The target was a cupin domain-containing protein, or possibly one domain of it. The binder was a helical miniprotein of 84 residues.

Target sequence: MIITTASAAAAVILGPHGERIRLRCLARRSMLAGACESFDHLRLSPGAHHVLPGQNETENVLYVLRGSLLVGGSPDEPDHLAVDGDLLLARRGTPLHLDAGPLGAELLCLALAAPRRASATRDALARRRAERRTRP

Starting binder sequence: GEEEERRERKKTLERVGIRAGKAYARKKHEAAGISNPTREERAALYREYYQQQFEKGKSSDDDAKAVFAALTDEDLEEILRESQ

Structure prediction before any mutation:
Amino acid sequence: MIITTASAAAAVILGPHGERIRLRCLARRSMLAGACESFDHLRLSPGAHHVLPGQNETENVLYVLRGSLLVGGSPDEPDHLAVDGDLLLARRGTPLHLDAGPLGAELLCLALAAPRRASATRDALARRRAERRTRP
Amino acid sequence: GEEEERRERKKTLERVGIRAGKAYARKKHEAAGISNPTREERAALYREYYQQQFEKGKSSDDDAKAVFAALTDEDLEEILRESQ
Repeated sequence: MIITTASAAAAVILGPHGERIRLRCLARRSMLAGACESFDHLRLSPGAHHVLPGQNETENVLYVLRGSLLVGGSPDEPDHLAVDGDLLLARRGTPLHLDAGPLGAELLCLALAAPRRASATRDALARRRAERRTRP
Repeated sequence: GEEEERRERKKTLERVGIRAGKAYARKKHEAAGISNPTREERAALYREYYQQQFEKGKSSDDDAKAVFAALTDEDLEEILRESQ
């Protein structure tokens, strides 16, 4: 068990009208055993826009601590609203467009690594070996 | 200038607030089985969204209060008409 205090300076991303996104790294994969790539705390000022690009086949889990968050994952779907206490689960490879509500948003973001295709390759190789044994 | 930037930021916040209010209202109407809410019903849920967010945030922020006070039912009706 590790108990630590996050004291790292936040990265600040500026928007075109003075919007701010403050991102603090709480944990990275090198600190964790398992599939977690990153665990971040984000503060979005009112109207701030943020994109989770969905690259590298990561799944994203968002938990809204305060305020509200507008989520657009598909251009053909209406906005989905997440408020404080809501949990968002985004499938791997899905880009998410996030807009903070008029009072801003504070959230936790977990990026989880999806299972690699290496396991499928290993299973395919094992299957080929089994077939060779039955077909001398 | 600063005044123009402040005005554009207020417009951005109003647009985001309208989008959030619409999404909140849609969620509530779907849960209640209402498919064709009136503009007054939508506006009431929009104001409910703002009030809930402000109270839960425990904000003493005068800018947050000003955003809430600046949006009228007439503003909401105009924006909803334009989004049809």

The site combined strand residues of the target, including Ser68, Leu70, Leu81 and Asp99, with loop residues such as His17, Pro46 and Gly101 to Leu103. The binder began with its first two helices against this surface. Nothing was measured in a laboratory: the structures were predictions, and each effect was judged from the modelled interface. Every step edited the reference, meaning the best design up to that point.

The first step changed binder glycine 17 to serine and tyrosine 49 to glycine. The glycine had grazed the target's Pro102, while the tyrosine had hydrogen-bonded to Ser68 and lain against Leu81 and Pro102. The pair was computed to be strongly unfavorable, and no reliable binding arrangement emerged. Losing the ring and placing a flexible glycine in a helix were plausible causes, though the serine may have contributed.

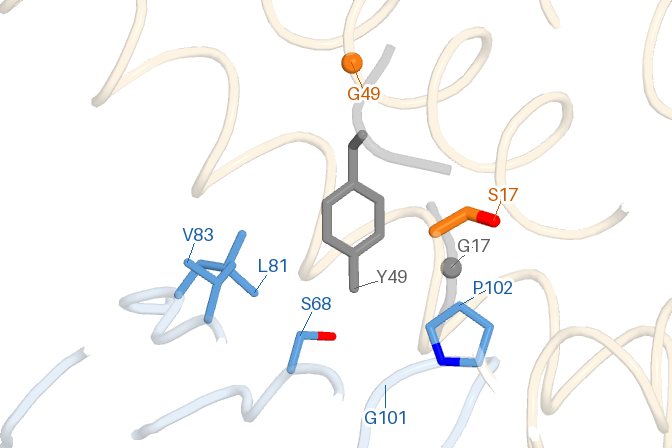
Tyrosine 49 to glycine and glycine 17 to serine near the target's Ser68, Leu81 and Pro102, with old side chains gray, new ones orange and target residues blue. Dashes in these pictures mark polar contacts in a single prediction; a bond that most other predictions lack is treated as absent in the text.

The next step made three edits: valine 16 to threonine, tyrosine 24 to valine and tyrosine 49 to phenylalanine. Those residues had touched, respectively, the target's Gly101, its Leu81, and the patch around Ser68. Together the edits were computed to be highly unfavorable. The complex could not be modelled with confidence, so added polarity, a lost ring and a lost hydroxyl all remained suspects.

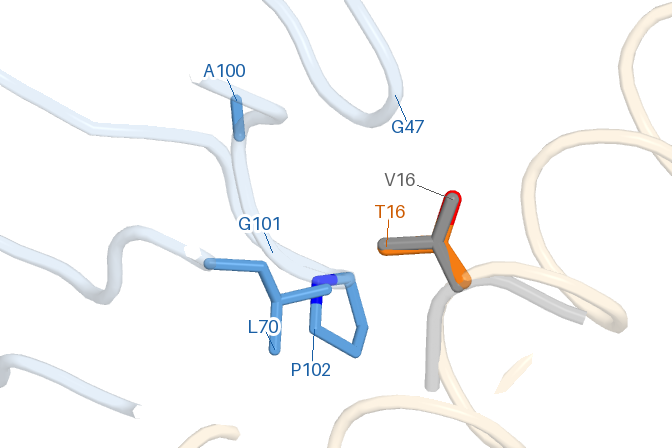
Valine 16 to threonine beside the target's Leu70, Gly101 and Pro102.

Then came tyrosine 24 to isoleucine, phenylalanine 54 to tryptophan and lysine 56 to glutamate. The tyrosine had rested on the target's Leu81, the phenylalanine had brushed Leu103, and the lysine had formed a salt bridge with Asp84. This set was computed to be very unfavorable, again leaving the binder's placement uncertain. Glutamate might have repelled Asp84, but its effect was not isolated.

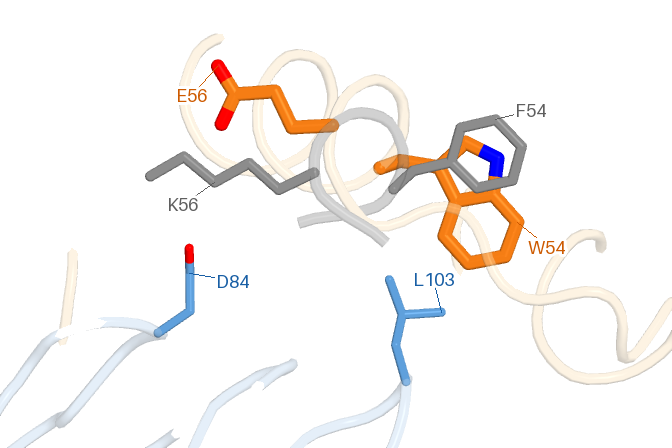
Lysine 56 to glutamate and phenylalanine 54 to tryptophan near the target's Asp84 and Leu103.

The fourth step changed glutamine 53 to methionine, phenylalanine 54 to arginine and lysine 56 to glutamine. The first two had been near the target's Leu103, and the lysine had paired with Asp84. The computed effect was sharply unfavorable, with no trustworthy complex to inspect. One possibility was that a charged arginine ill suited a position beside leucine.

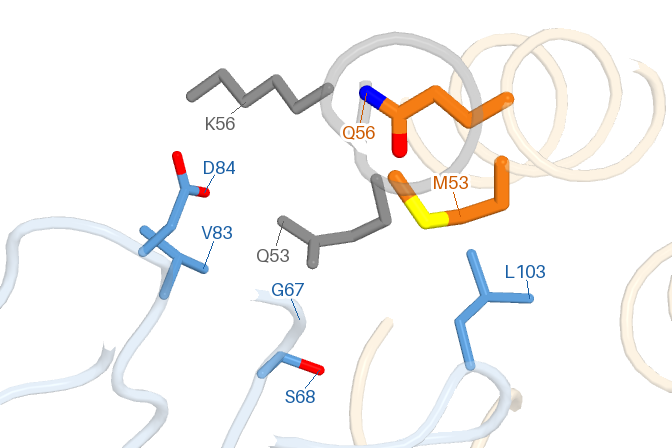
Glutamine 53 to methionine and lysine 56 to glutamine near the target's Ser68, Asp84 and Leu103.

Alanine 20 to phenylalanine was tried with lysine 56 to glutamine and alanine 66 to glutamate. Binder Ala20 had touched only the target's Leu70, Lys56 had bridged to Asp84, and Ala66 had made no lasting contact. The combination was computed to be favorable and became the reference. The new ring spread across the target's Ser68 to Leu70, Leu81 and Ala100 to Pro102. The glutamine hydrogen-bonded to Asp84 and the Gly67 backbone, while the glutamate stayed clear of the target. Covering that largely nonpolar patch probably helped, although the edits shared the credit.

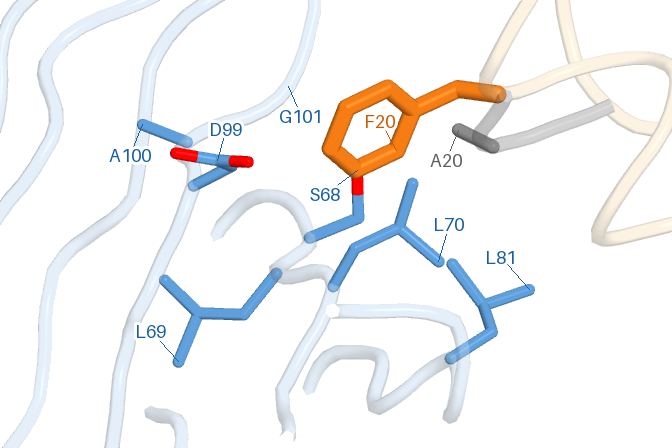
Alanine 20 to phenylalanine among the target's Ser68, Leu70, Leu81 and Ala100.

The following step changed glutamine 53 to lysine and alanine 64 to serine. The glutamine now sat against the target's Gly67, and the alanine lay lightly against Pro46, Pro102 and Leu103. These edits were computed to be unfavorable. The lysine reached Leu103 and the serine bonded to its backbone, but binder Gln56 lost its hydrogen bonds. Extra polarity may have been a poor match for this greasy loop.

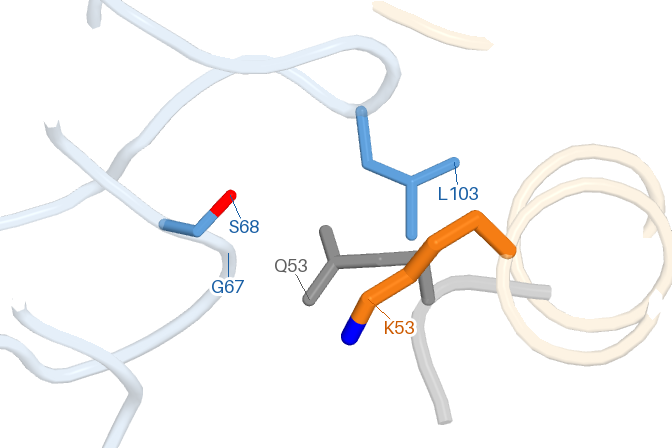
Glutamine 53 to lysine beside the target's Gly67, Ser68 and Leu103.

Step seven combined phenylalanine 20 to tyrosine, tyrosine 49 to glutamate and glutamine 56 to asparagine. The old residues had, in turn, covered the target's Leu70 patch, contacted Ser68 and Pro102, and bonded to Gly67 and Asp84. The result was computed to be unfavorable. The binder shifted, its new tyrosine kept only Ser68, Leu81 and Pro102, and the other two positions disengaged. That widespread loss of contact was the likely cost.

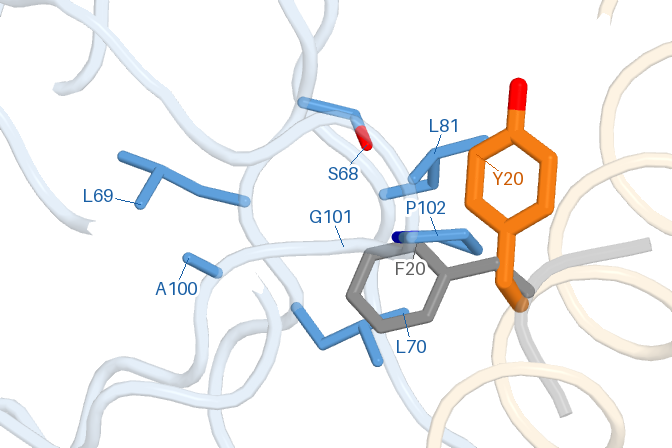
Phenylalanine 20 to tyrosine near the target's Ser68, Leu70, Leu81 and Pro102.

A single edit followed, glycine 57 to alanine, at a second-helix position with no persistent target contact. It was computed to be favorable and was carried forward. The added methyl group met the target's Leu103, and binder Gln53 picked up Pro102. Alanine also stabilizes helices better than glycine, so packing and rigidity may both have helped. The gain came even though binder Tyr49 lost its hydrogen bond to the target's Ser68.

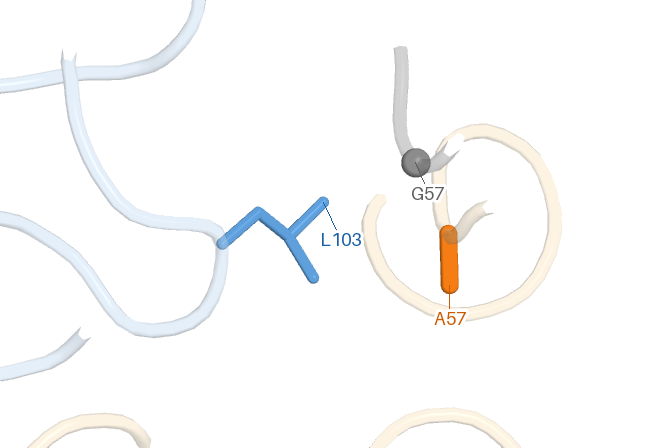
Glycine 57 to alanine next to the target's Leu103.

Next were tyrosine 24 to tryptophan and glutamine 53 to methionine. The tyrosine had leaned on the target's Leu81, and the glutamine on Pro102 and Leu103. The computed effect was favorable, and both edits entered the reference. Each new side chain kept the same partners, so greater hydrophobicity was a likelier explanation than wider reach. Like glutamine at 56, this methionine had appeared in the unfavorable fourth step, a reminder that a group's result need not apply to each member.

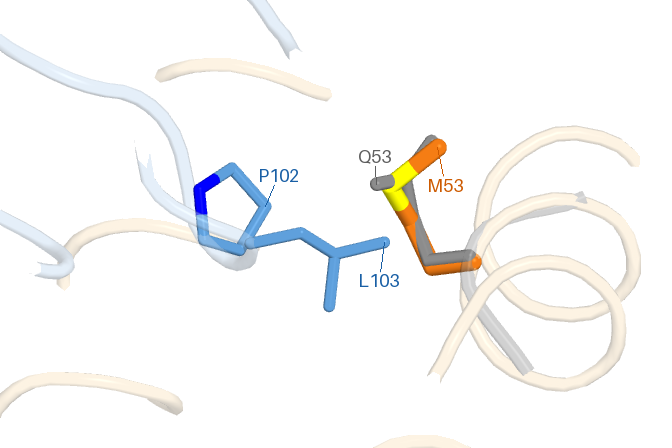
Glutamine 53 to methionine against the target's Pro102 and Leu103.

The tenth step changed threonine 12 to phenylalanine, isoleucine 34 to serine and valine 67 to phenylalanine. The threonine had skimmed the target's His17, Pro46 and Gly47, and the other two had no regular partner there. The trio was computed to be strongly unfavorable. Binder Phe12 settled against the target's His17, Glu19 and Gly47, while the other positions remained uninvolved. The contacts did not explain the decline.

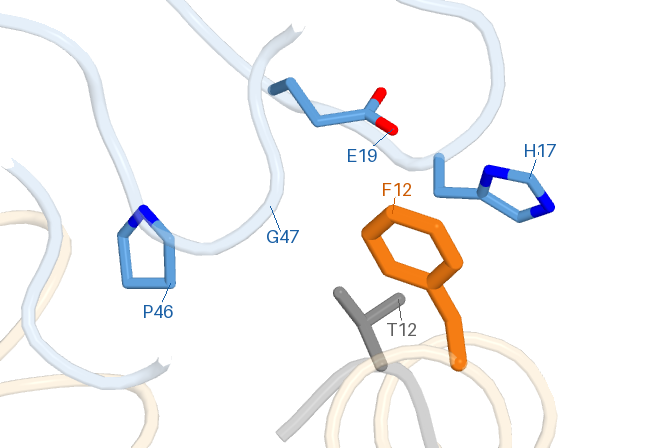
Threonine 12 to phenylalanine near the target's His17, Glu19 and Gly47.

Glutamine 52 to serine altered a second-helix residue that had not engaged the target. It was computed to be about neutral, and the reference stayed as it was. The serine made no steady contact either, consistent with a position outside the interface.

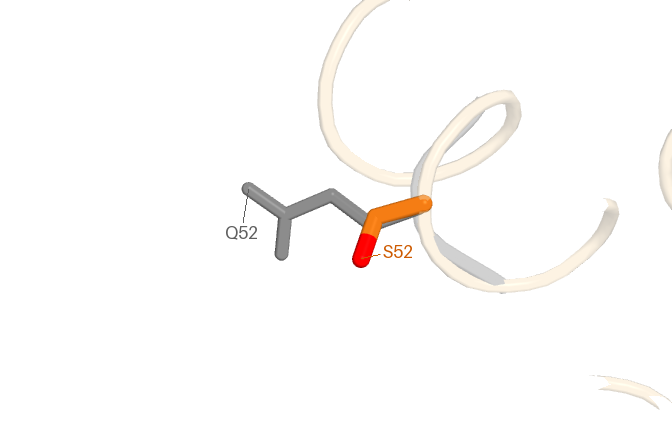
Glutamine 52 to serine, with no target residue close enough to be drawn.

Valine 67 to phenylalanine was then tried alone, at a third-helix position that had been clear of the target. The edit was computed to be unfavorable. The ring reached the target's Pro46, but binder Leu13 lost that same proline and binder Trp24 left the target's Leu81. The ring may have displaced more useful packing than it supplied.

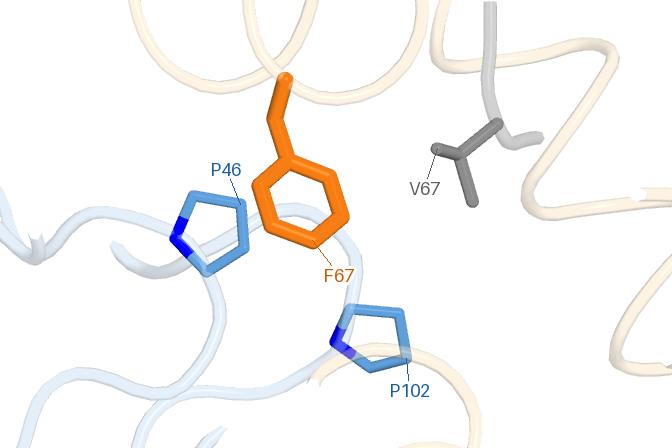
Valine 67 to phenylalanine near the target's Pro46 and Pro102.

Another step changed leucine 13 to valine. This first-helix leucine had rested against the target's Pro46 and Pro102. Its replacement was computed to be highly unfavorable. Valine held neither proline, and binder Trp24 again lost the target's Leu81. The shorter side chain apparently could not span the gap, and valine's weaker preference for helices may have added to the cost.

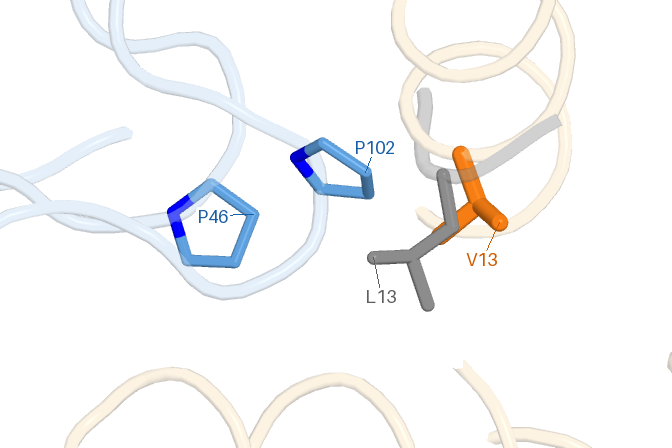
Leucine 13 to valine facing the target's Pro46 and Pro102.

Threonine 12 to phenylalanine and isoleucine 34 to serine returned as a pair. As before, the threonine had only grazed the target around His17, and the isoleucine lay in a binder loop without steady target contact. The pair was computed to be unfavorable. The ring again met the target's His17, Glu19 and Gly47, while binder Leu13 and Met53 both lost Pro102. Its bulk may have eased the binder off that proline, or the serine may have weakened the binder's own fold.

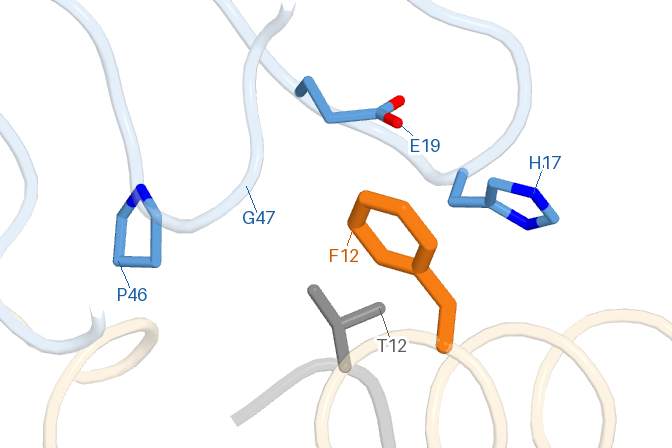
Threonine 12 to phenylalanine beside the target's His17, Glu19, Pro46 and Gly47.

Step fifteen joined glycine 17 to leucine, threonine 38 to serine and valine 67 to phenylalanine. Only the glycine had touched the target, and just faintly, at Pro102. The set was computed to be favorable, and all three edits were kept. The leucine took over Pro102 from binder Leu13, and the third helix's Asp63 and Ala64 met the target's Pro46 and Leu103, respectively. Neither of the other edited residues held the target, and the phenylalanine had been unfavorable alone. The leucine was therefore the likeliest contributor, though it was never tested singly.

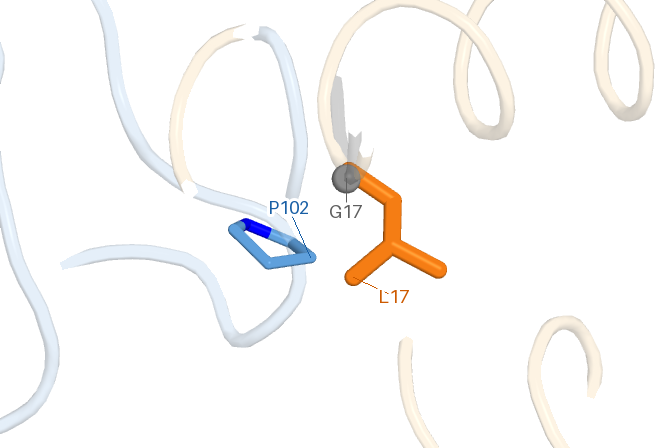
Glycine 17 to leucine against the target's Pro102.

A further step changed arginine 9 to histidine, leucine 17 to glutamate and alanine 23 to phenylalanine. The arginine had lain against the target's His17, the leucine against Pro102, and the alanine at the edge of Leu70 and Leu81. The computed outcome was strongly unfavorable. The new ring engaged both target leucines, but the histidine and glutamate barely reached their partners. Putting a charge where leucine had covered the proline was a plausible cause, though not a proven one.

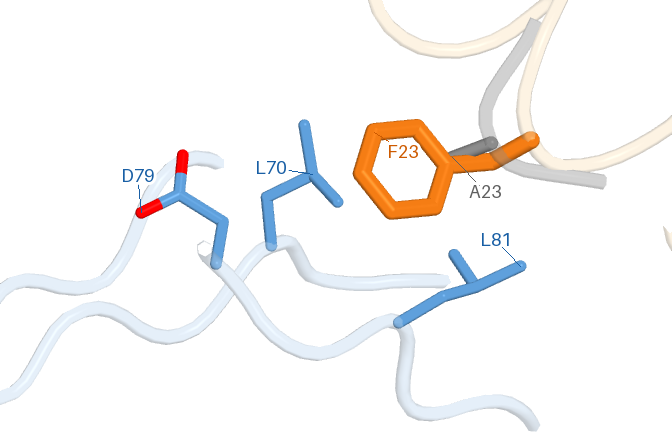
Alanine 23 to phenylalanine near the target's Leu70, Asp79 and Leu81.

The best design overall was the reference from step fifteen. It was computed to be far more favorable than the starting binder, and its interface was predicted with confidence.

Its sequence: GEEEERRERKKTLERVLIRFGKAWARKKHEAAGISNPSREERAALYREYYQQMFEQAKSSDDDAKEFFAALTDEDLEEILRESQ

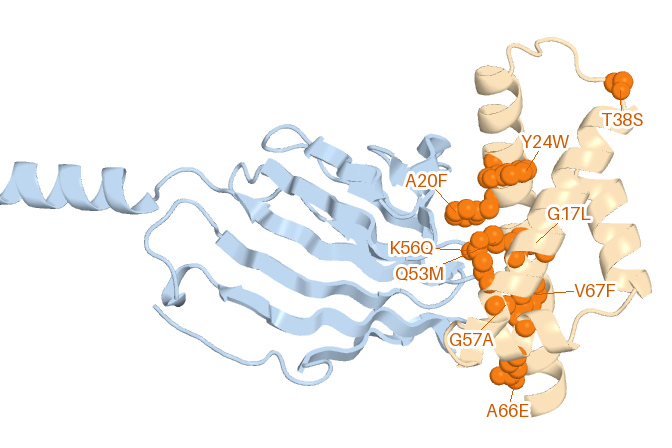
The final complex, with the target pale blue, the binder pale orange and side chains that differ from the start shown as orange spheres.

The predictions favored a mostly nonpolar interface built around the target's Pro102 and Leu103. Binder Val16, Leu17, Met53, Ala64 and Phe68 covered that loop, and alanine was preferred to glycine at position 57. The favored designs also had a phenylalanine at binder position 20, lying across the target's Leu70 and Leu81, and a leucine at 13, long enough to reach Pro46. Around this core, binder Arg19, Lys27 and Asp63 formed salt bridges with the target's Asp99, Asp86 and Arg20, respectively.

The clearest thing to avoid was shortening binder Leu13. On weaker evidence from grouped edits, the predictions also disfavored charge at binder positions 17 and 53, a large ring at 12, and replacement of Tyr49. New contacts alone did not ensure a predicted gain, particularly when they came at the expense of packing on the target's prolines.